User: The target is a recombinase family protein from Kribbella qitaiheensis.

Target sequence: MTILAENSVSTGQKPAPYVAAYIRRHVLMTPREMAQAQQGIIAFARARGLEIAEIFVEELETVPDAFARMAEKLHGTGERVVILPGVHHLAGLGTPPLVALQAFTADGVQVLIAGHVE

Starting minibinder: SQELKEAIAREIMEYYLAQLAKRSPEFRALVLRTSAKNKGKSPKKTAESFIKEFKEAAKTASPEDRRVLESLIKIFEELLEMLN

The two are predicted to dock like this:
Amino acid sequence: MTILAENSVSTGQKPAPYVAAYIRRHVLMTPREMAQAQQGIIAFARARGLEIAEIFVEELETVPDAFARMAEKLHGTGERVVILPGVHHLAGLGTPPLVALQAFTADGVQVLIAGHVE
Amino acid sequence: SQELKEAIAREIMEYYLAQLAKRSPEFRALVLRTSAKNKGKSPKKTAESFIKEFKEAAKTASPEDRRVLESLIKIFEELLEMLN
């Protein structure tokens, strides 16, 4: 149906959002806690009907290459979402956590916190 | 806003202090006494106090504990930058 090809804007056929998740492994985090963070993000997304395209995992105390790769994939147009297990995963990036949050929101990226805020 | 900055700083500090306290009885004691000294103080003053205590503890810490303390110092210094 050629007529329907152009209606992706206003029906249930509009493009699904690009959904990324970000997990930063810090020096005090155990493998069990890493697995729990991943499971929590997956459950959070499922409860909201979000399909995670990629989970970006930052390994211990390295330059935040995974964060940078995620940021490149979030650049663009359309609906873009980042899911974090908690705001503490933005700590240790080399810039203050609020600066990172504000950069995403300024670019139109929605940031969702999956876990307990504490 | 400053209120948002303080809320974020508080949450991040509470998370990492709880994790540190689980690591050893000595770290638990450090966290509890430093938290008590800073009860009712701003997140900025609290972060400054913890950085000082972490640096002092790092002087005599094992290599593994020193790496942990240095990582937390970096994080808490980022929080201070956010709060300024």

All structures and binding effects here come from computation, not measurement.

Would Leu4Phe + Tyr16Leu be a step backward for this binder?

Reply: Yes, predicted binding worsens. Binder Phe4, in helix 1, rests on target Leu98 as leucine does. Leu16 still meets target His26 but cannot make tyrosine's hydrogen bond to the target's His88 backbone. Binder Ile8 also leaves target Leu98, and binder Lys22 loses its salt bridge to target Glu33. Either substitution could be responsible.

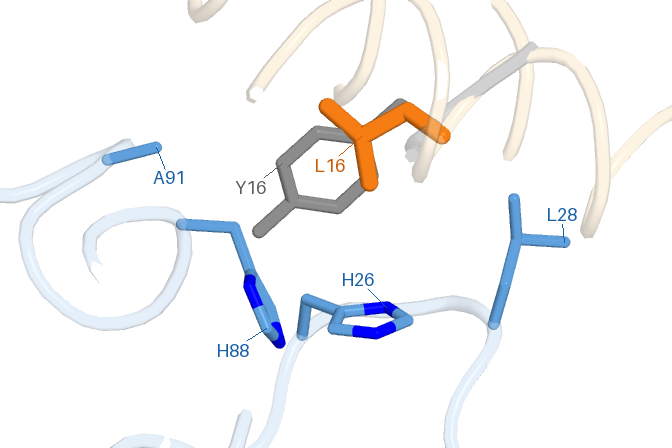
Tyr16Leu, with the old side chain gray, the new one orange, and target His26, Leu28, His88 and Ala91 blue. Only one of the repeated predictions is pictured each time, with dashes for its possible hydrogen bonds; the text counts only contacts that most of the models share.

User: What would you expect Gln19Glu + Val68Gly to do to binding strength, if anything?

Reply: Probably weaken it. In helix 1, Glu19 keeps the contact with target Leu28 but puts a negative charge near target Glu33. In helix 4, Gly68 lacks the side chain with which valine covers target Val27 and Leu28. Repulsion and lost packing may both contribute.

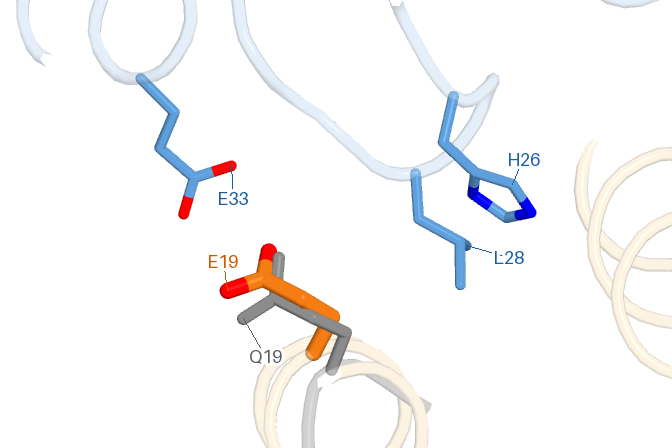
Gln19Glu beside target His26, Leu28 and Glu33.

User: Is Tyr16Phe + Ser71Ala better, worse or the same as the parent sequence?

Reply: About the same in predicted binding, so the parent sequence stays. Phe16 gives up the backbone hydrogen bond to target His88, keeps His26 and adds Ala91. Ala71, in helix 4, touches target Val27 as serine does. Binder Tyr15 loses target His26 and the Lys22 salt bridge disappears, with no evident net cost.

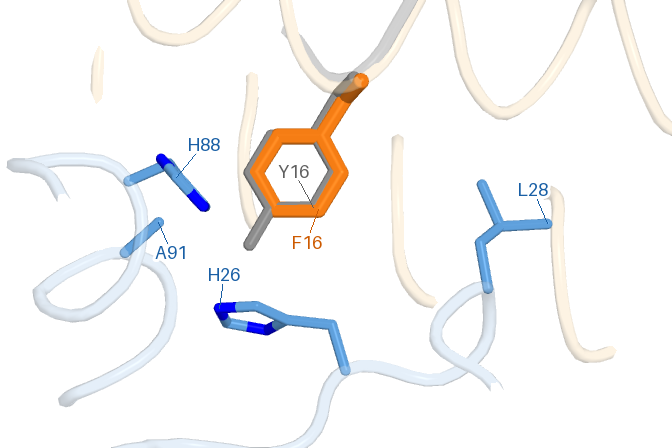
Tyr16Phe among target His26, Leu28, His88 and Ala91.

User: Predict the effect of Ile12Thr + Leu72Ile on complex formation.

Reply: Complex formation is predicted to be strongly disfavoured. Ile12, in helix 1, nestles among target Val87, His88, Ala91 and Pro97, whereas the smaller, more polar threonine reaches only His88. Binder Ile8 picks up target Val87 and Pro97, and Ile72 in helix 4 retains target Leu28. Position 12 seems the likelier cause, though it is not isolated.

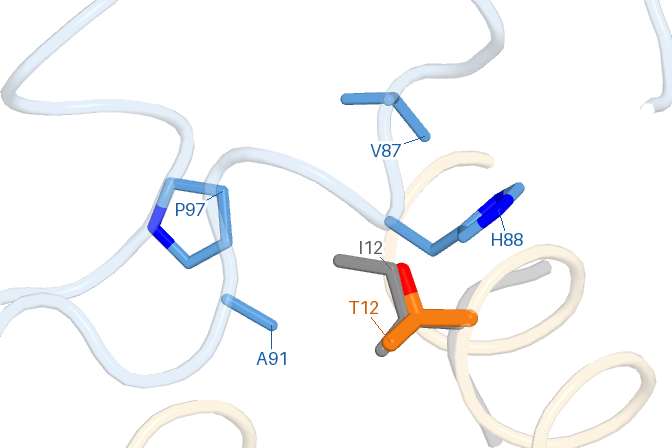
Ile12Thr with target Val87, His88, Ala91 and Pro97.

User: How does binding shift, if at all, with Glu11Leu + Leu72Ile?

Reply: It shifts downward in the prediction. Glu11, in helix 1, lies against target Val87, but leucine finds no lasting contact despite being more hydrophobic. Ile72 only grazes target Leu28 in this candidate, so both positions lose packing.

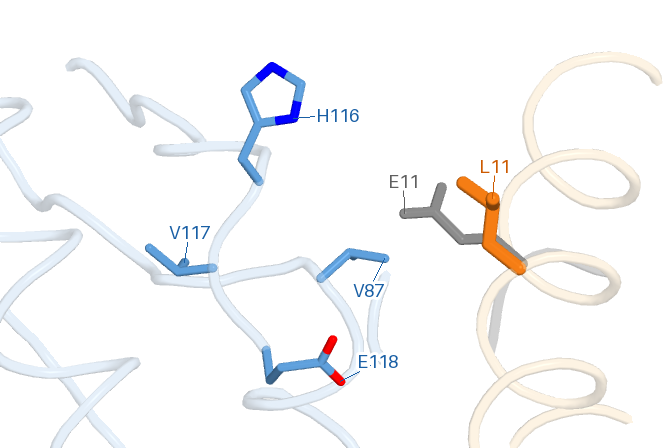
Glu11Leu near target Val87, His116, Val117 and Glu118.

User: Would Leu72Lys + Glu78Arg be a step backward?

Reply: Yes, predicted binding worsens sharply. The candidate cannot be placed reliably on the target, so its contacts are unknown. In the parent sequence, Leu72 touches target Leu28, and Glu78 in helix 4 hydrogen-bonds to the backbone of target Gly92, Leu93 and Gly94. Arginine cannot accept hydrogen bonds as a carboxylate does, and lysine brings charge to a nonpolar contact, so both are plausible causes.

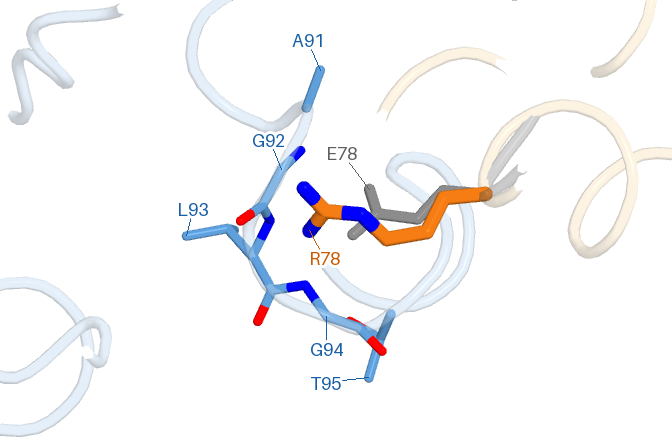
Glu78Arg, overlaid on the parent sequence's pose, beside the target loop from Ala91 to Thr95.

User: What would you expect from Lys74Asn + Ile75Gln?

Reply: Probably much weaker binding. Ile75, in helix 4, sits on target Ala91, while polar glutamine only skims Ala91 and Gly92. Position 74 loses its faint touch on target Gly92, and binder Glu78 stops packing against target Gly94. Losing the hydrophobic contact at 75 may matter most.

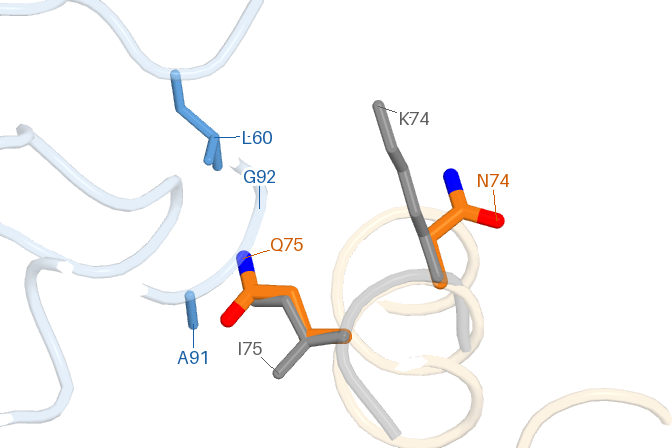
Lys74Asn + Ile75Gln near target Leu60, Ala91 and Gly92.

User: Is Lys74Leu + Glu78Gln better, worse or the same for binding?

Reply: Worse, as modelled. Leu74 makes no stable contact. Gln78 hydrogen-bonds to the backbone of target Gly92 and Thr95, but loses glutamate's bonds to Leu93 and Gly94 and its packing along that loop. Binder Glu81 and Lys22 also part from target Pro96 and Glu33, respectively. A neutral amide appears to suit this loop less than a carboxylate.

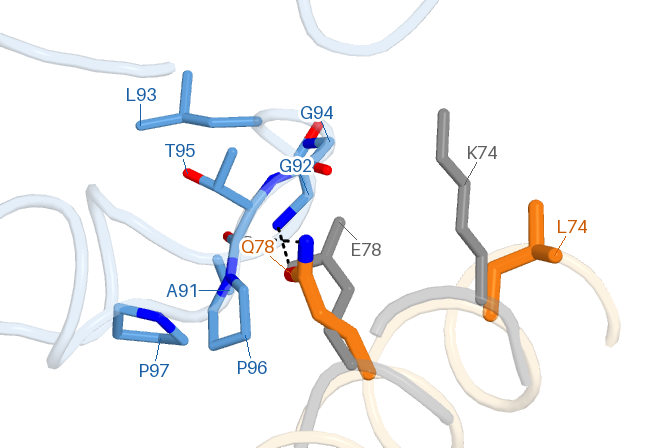
Lys74Leu + Glu78Gln along target residues Ala91 to Pro97.

User: Predict how Arg10Leu + Met82Glu affects complex formation.

Reply: It is predicted to leave complex formation essentially unaffected, and is not carried forward. Position 10, in helix 1, has no persistent target contact either way. Glu82, in helix 4, lies on target Pro96 and Leu98 as methionine does, suggesting that this position tolerates polarity. Binder Glu78 adds contacts with target Thr95 and Pro96, without a net benefit.

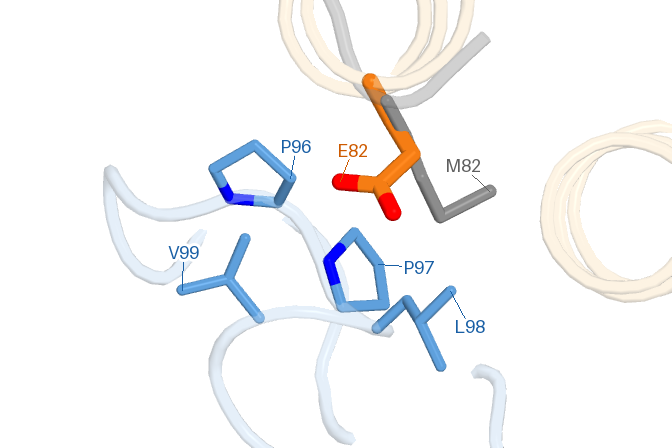
Met82Glu beside target Pro96, Pro97, Leu98 and Val99.

User: How does binding shift, if at all, with Tyr16Phe + Gln19Lys?

Reply: Predicted binding shifts upward, and this candidate becomes the parent sequence. Lys19 keeps the packing on target Leu28 and forms salt bridges with target Glu33 and Glu118, while binder Lys22 lets go of Glu33. Phe16 stays on target His26 without the bond to His88. Since Tyr16Phe also appears in a neutral candidate, the new charge pairing is the likelier source of the gain.

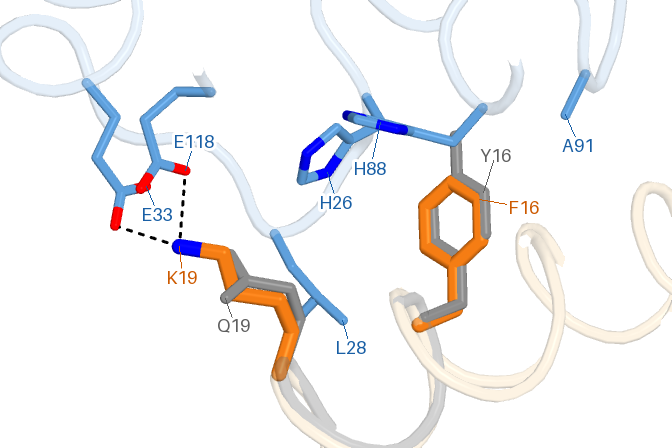
Tyr16Phe + Gln19Lys with target His26, Leu28, Glu33, His88 and Glu118.

User: Would Phe16Asp be a step backward?

Reply: Yes, computed binding worsens. Asp16 still touches target His26 and even hydrogen-bonds to it. Binder Ile12 gains target Ala91, while binder Val68 loses target Val27. The new bond probably cannot repay the loss of the aromatic surface and the cost of stripping water from a charge.

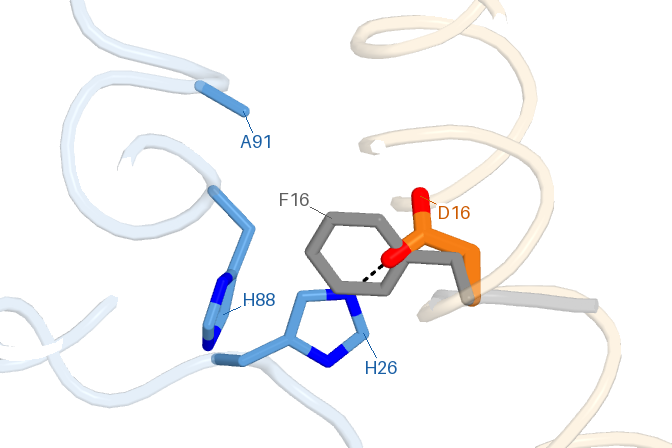
Phe16Asp near target His26, His88 and Ala91.

User: What would you expect Ile8Glu + Lys19Leu to do to binding strength?

Reply: Probably weaken it greatly. Leu19 holds on to target Leu28 but forfeits the salt bridges to Glu33 and Glu118. Glu8, in helix 1, still meets target Leu98, now setting a charge against a hydrophobic side chain. Binder Glu11 loses target Val87. Binder Tyr15 and Lys74 gain contacts with target Met29 and Gly92, respectively, but Lys74 also approaches the like-charged target Arg24.

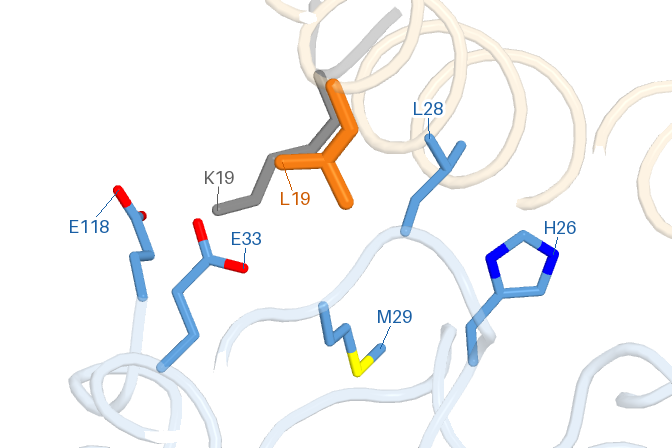
Lys19Leu among target Leu28, Met29, Glu33 and Glu118.

User: Is Ile12Glu + Arg67Asn better, worse or the same as the parent sequence?

Reply: Far worse, by prediction. Glu12 keeps target Val87 and His88 and bonds to the His88 backbone, but loses Pro97 and brings charge into a largely nonpolar site. In helix 4, Asn67 replaces arginine's salt bridge and packing with target Glu61 by a hydrogen bond. Binder Leu4 and Glu11 also lose their packing. Both substitutions may contribute.

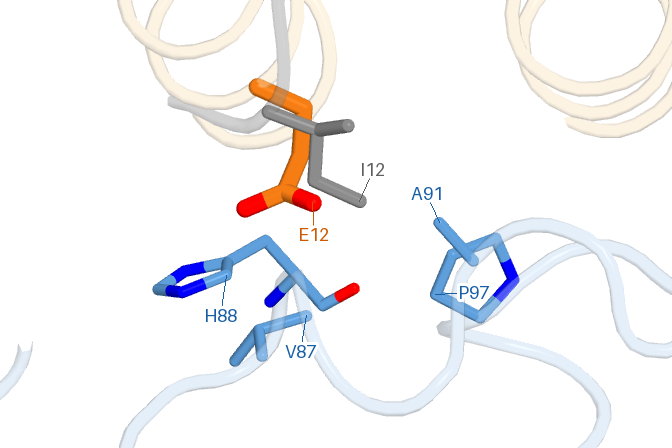
Ile12Glu with target Val87, His88, Ala91 and Pro97.

User: Predict the effect of Tyr15Phe + Phe16Leu on complex formation.

Reply: It is predicted to be disfavoured. Phe15, in helix 1, remains against target His88 but lacks the hydroxyl that bonds to target Glu118 in the parent sequence. Leu16 leaves target His26 and merely brushes Leu28. Both candidates with Leu16 fall behind, which fits a preference for a ring there, although each carries another substitution.

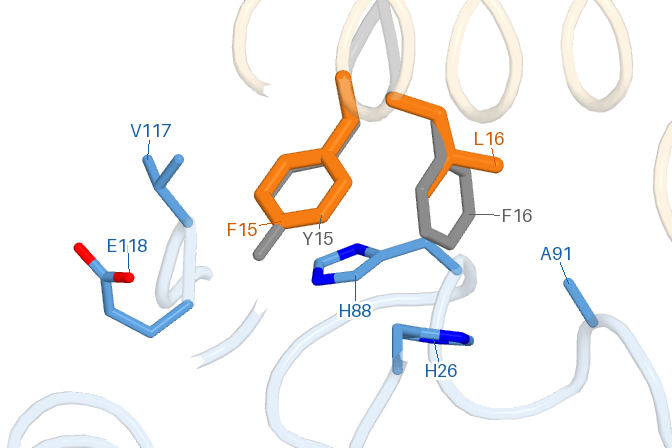
Tyr15Phe + Phe16Leu near target His26, His88, Ala91 and Glu118.

User: How does binding shift, if at all, with Ile12Trp + Glu81Ile?

Reply: It is predicted to shift steeply downward. Trp12 keeps target His88 and Pro97 and reaches Leu90 and Ala91, but loses Val87. Ile81, in helix 4, touches target Pro96 as glutamate does. Binder Glu11, Glu78 and Leu79 lose packing on target Val87, Thr95 and Pro97, respectively, suggesting that the bulky indole displaces its neighbours.

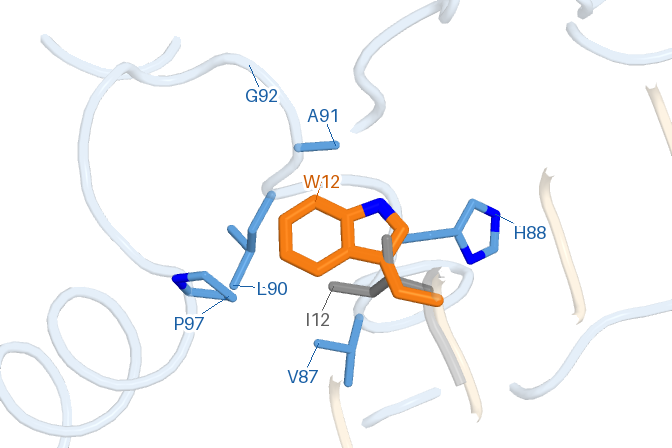
Ile12Trp among target Val87, His88, Leu90, Ala91 and Pro97.

User: Would Lys74Phe be a step backward?

Reply: No, a predicted step forward, and it joins the parent sequence. Lys74 has no lasting hold on the target, whereas Phe74 lies against target Gly92 and Gly94. Glycines leave the backbone exposed, which probably suits a flat ring. Asparagine and leucine make no such contact in the earlier candidates, and here the gain belongs to a single substitution.

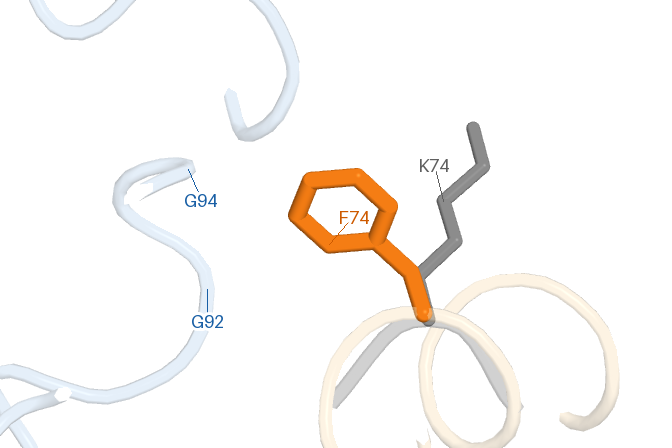
Lys74Phe beside target Gly92 and Gly94.

User: What would you expect Arg23His + Met82Gln to do to binding strength?

Reply: Probably strengthen it, so both are kept. His23, in helix 1, settles on target Leu28, which arginine hardly reaches. Binder Leu20 joins it there as binder Leu72 withdraws. Gln82 preserves the packing on target Pro96 and Leu98 and adds a hydrogen bond to the Leu98 backbone, which neither methionine nor glutamate makes. The credit cannot be divided between the substitutions.

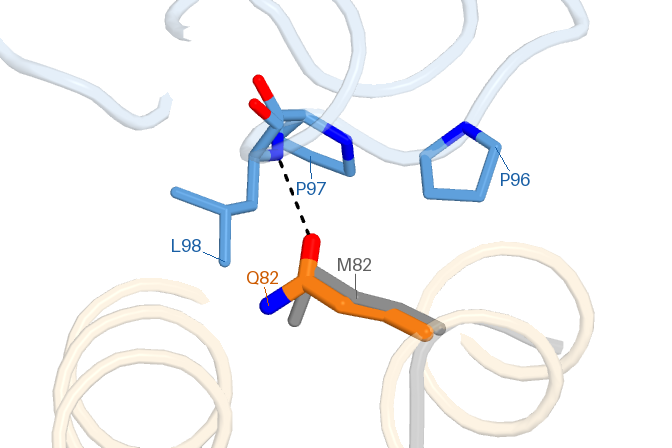
Met82Gln with target Pro96, Pro97 and Leu98.

User: Which design is best overall?

Reply: The one carrying Tyr16Phe + Gln19Lys + Arg23His + Lys74Phe + Met82Gln. It is predicted to bind far better than the starting design, with a confidently modelled interface.

Final sequence: SQELKEAIAREIMEYFLAKLAKHSPEFRALVLRTSAKNKGKSPKKTAESFIKEFKEAAKTASPEDRRVLESLIFIFEELLEQLN

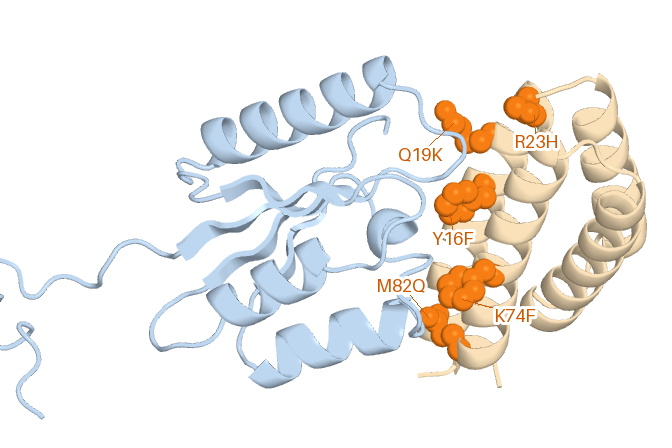
The whole final complex, with the target pale blue, the binder pale orange and side chains that differ from the start as orange spheres.

User: What does this target want from a binder?

Reply: The predictions favour close packing from helices 1 and 4, supported by well-placed charges. In helix 1, they favour a medium-sized hydrophobic residue, Ile12, against target Val87, His88 and Pro97, and nonpolar side chains at 4 and 8 on target Leu98. They also favour aromatic Tyr15 and Phe16 by target His88 and His26, and a positive residue at 19 between target Glu33 and Glu118.

In helix 4, they favour Val68 on target Val27 and Leu28, a ring at 74 over the target's loop glycines, Ile75 on target Ala91, and a carboxylate at 78 facing that loop's backbone. Binder His23 and Gln82 are favoured as a pair, on target Leu28 and Leu98.

They argue against polar, charged or oversized residues at 12, losing the ring at 16, an acid at 19, and replacing Ile75 or Glu78, though most of this evidence comes from paired substitutions. An extra hydrogen bond appears most useful when the existing packing survives alongside it.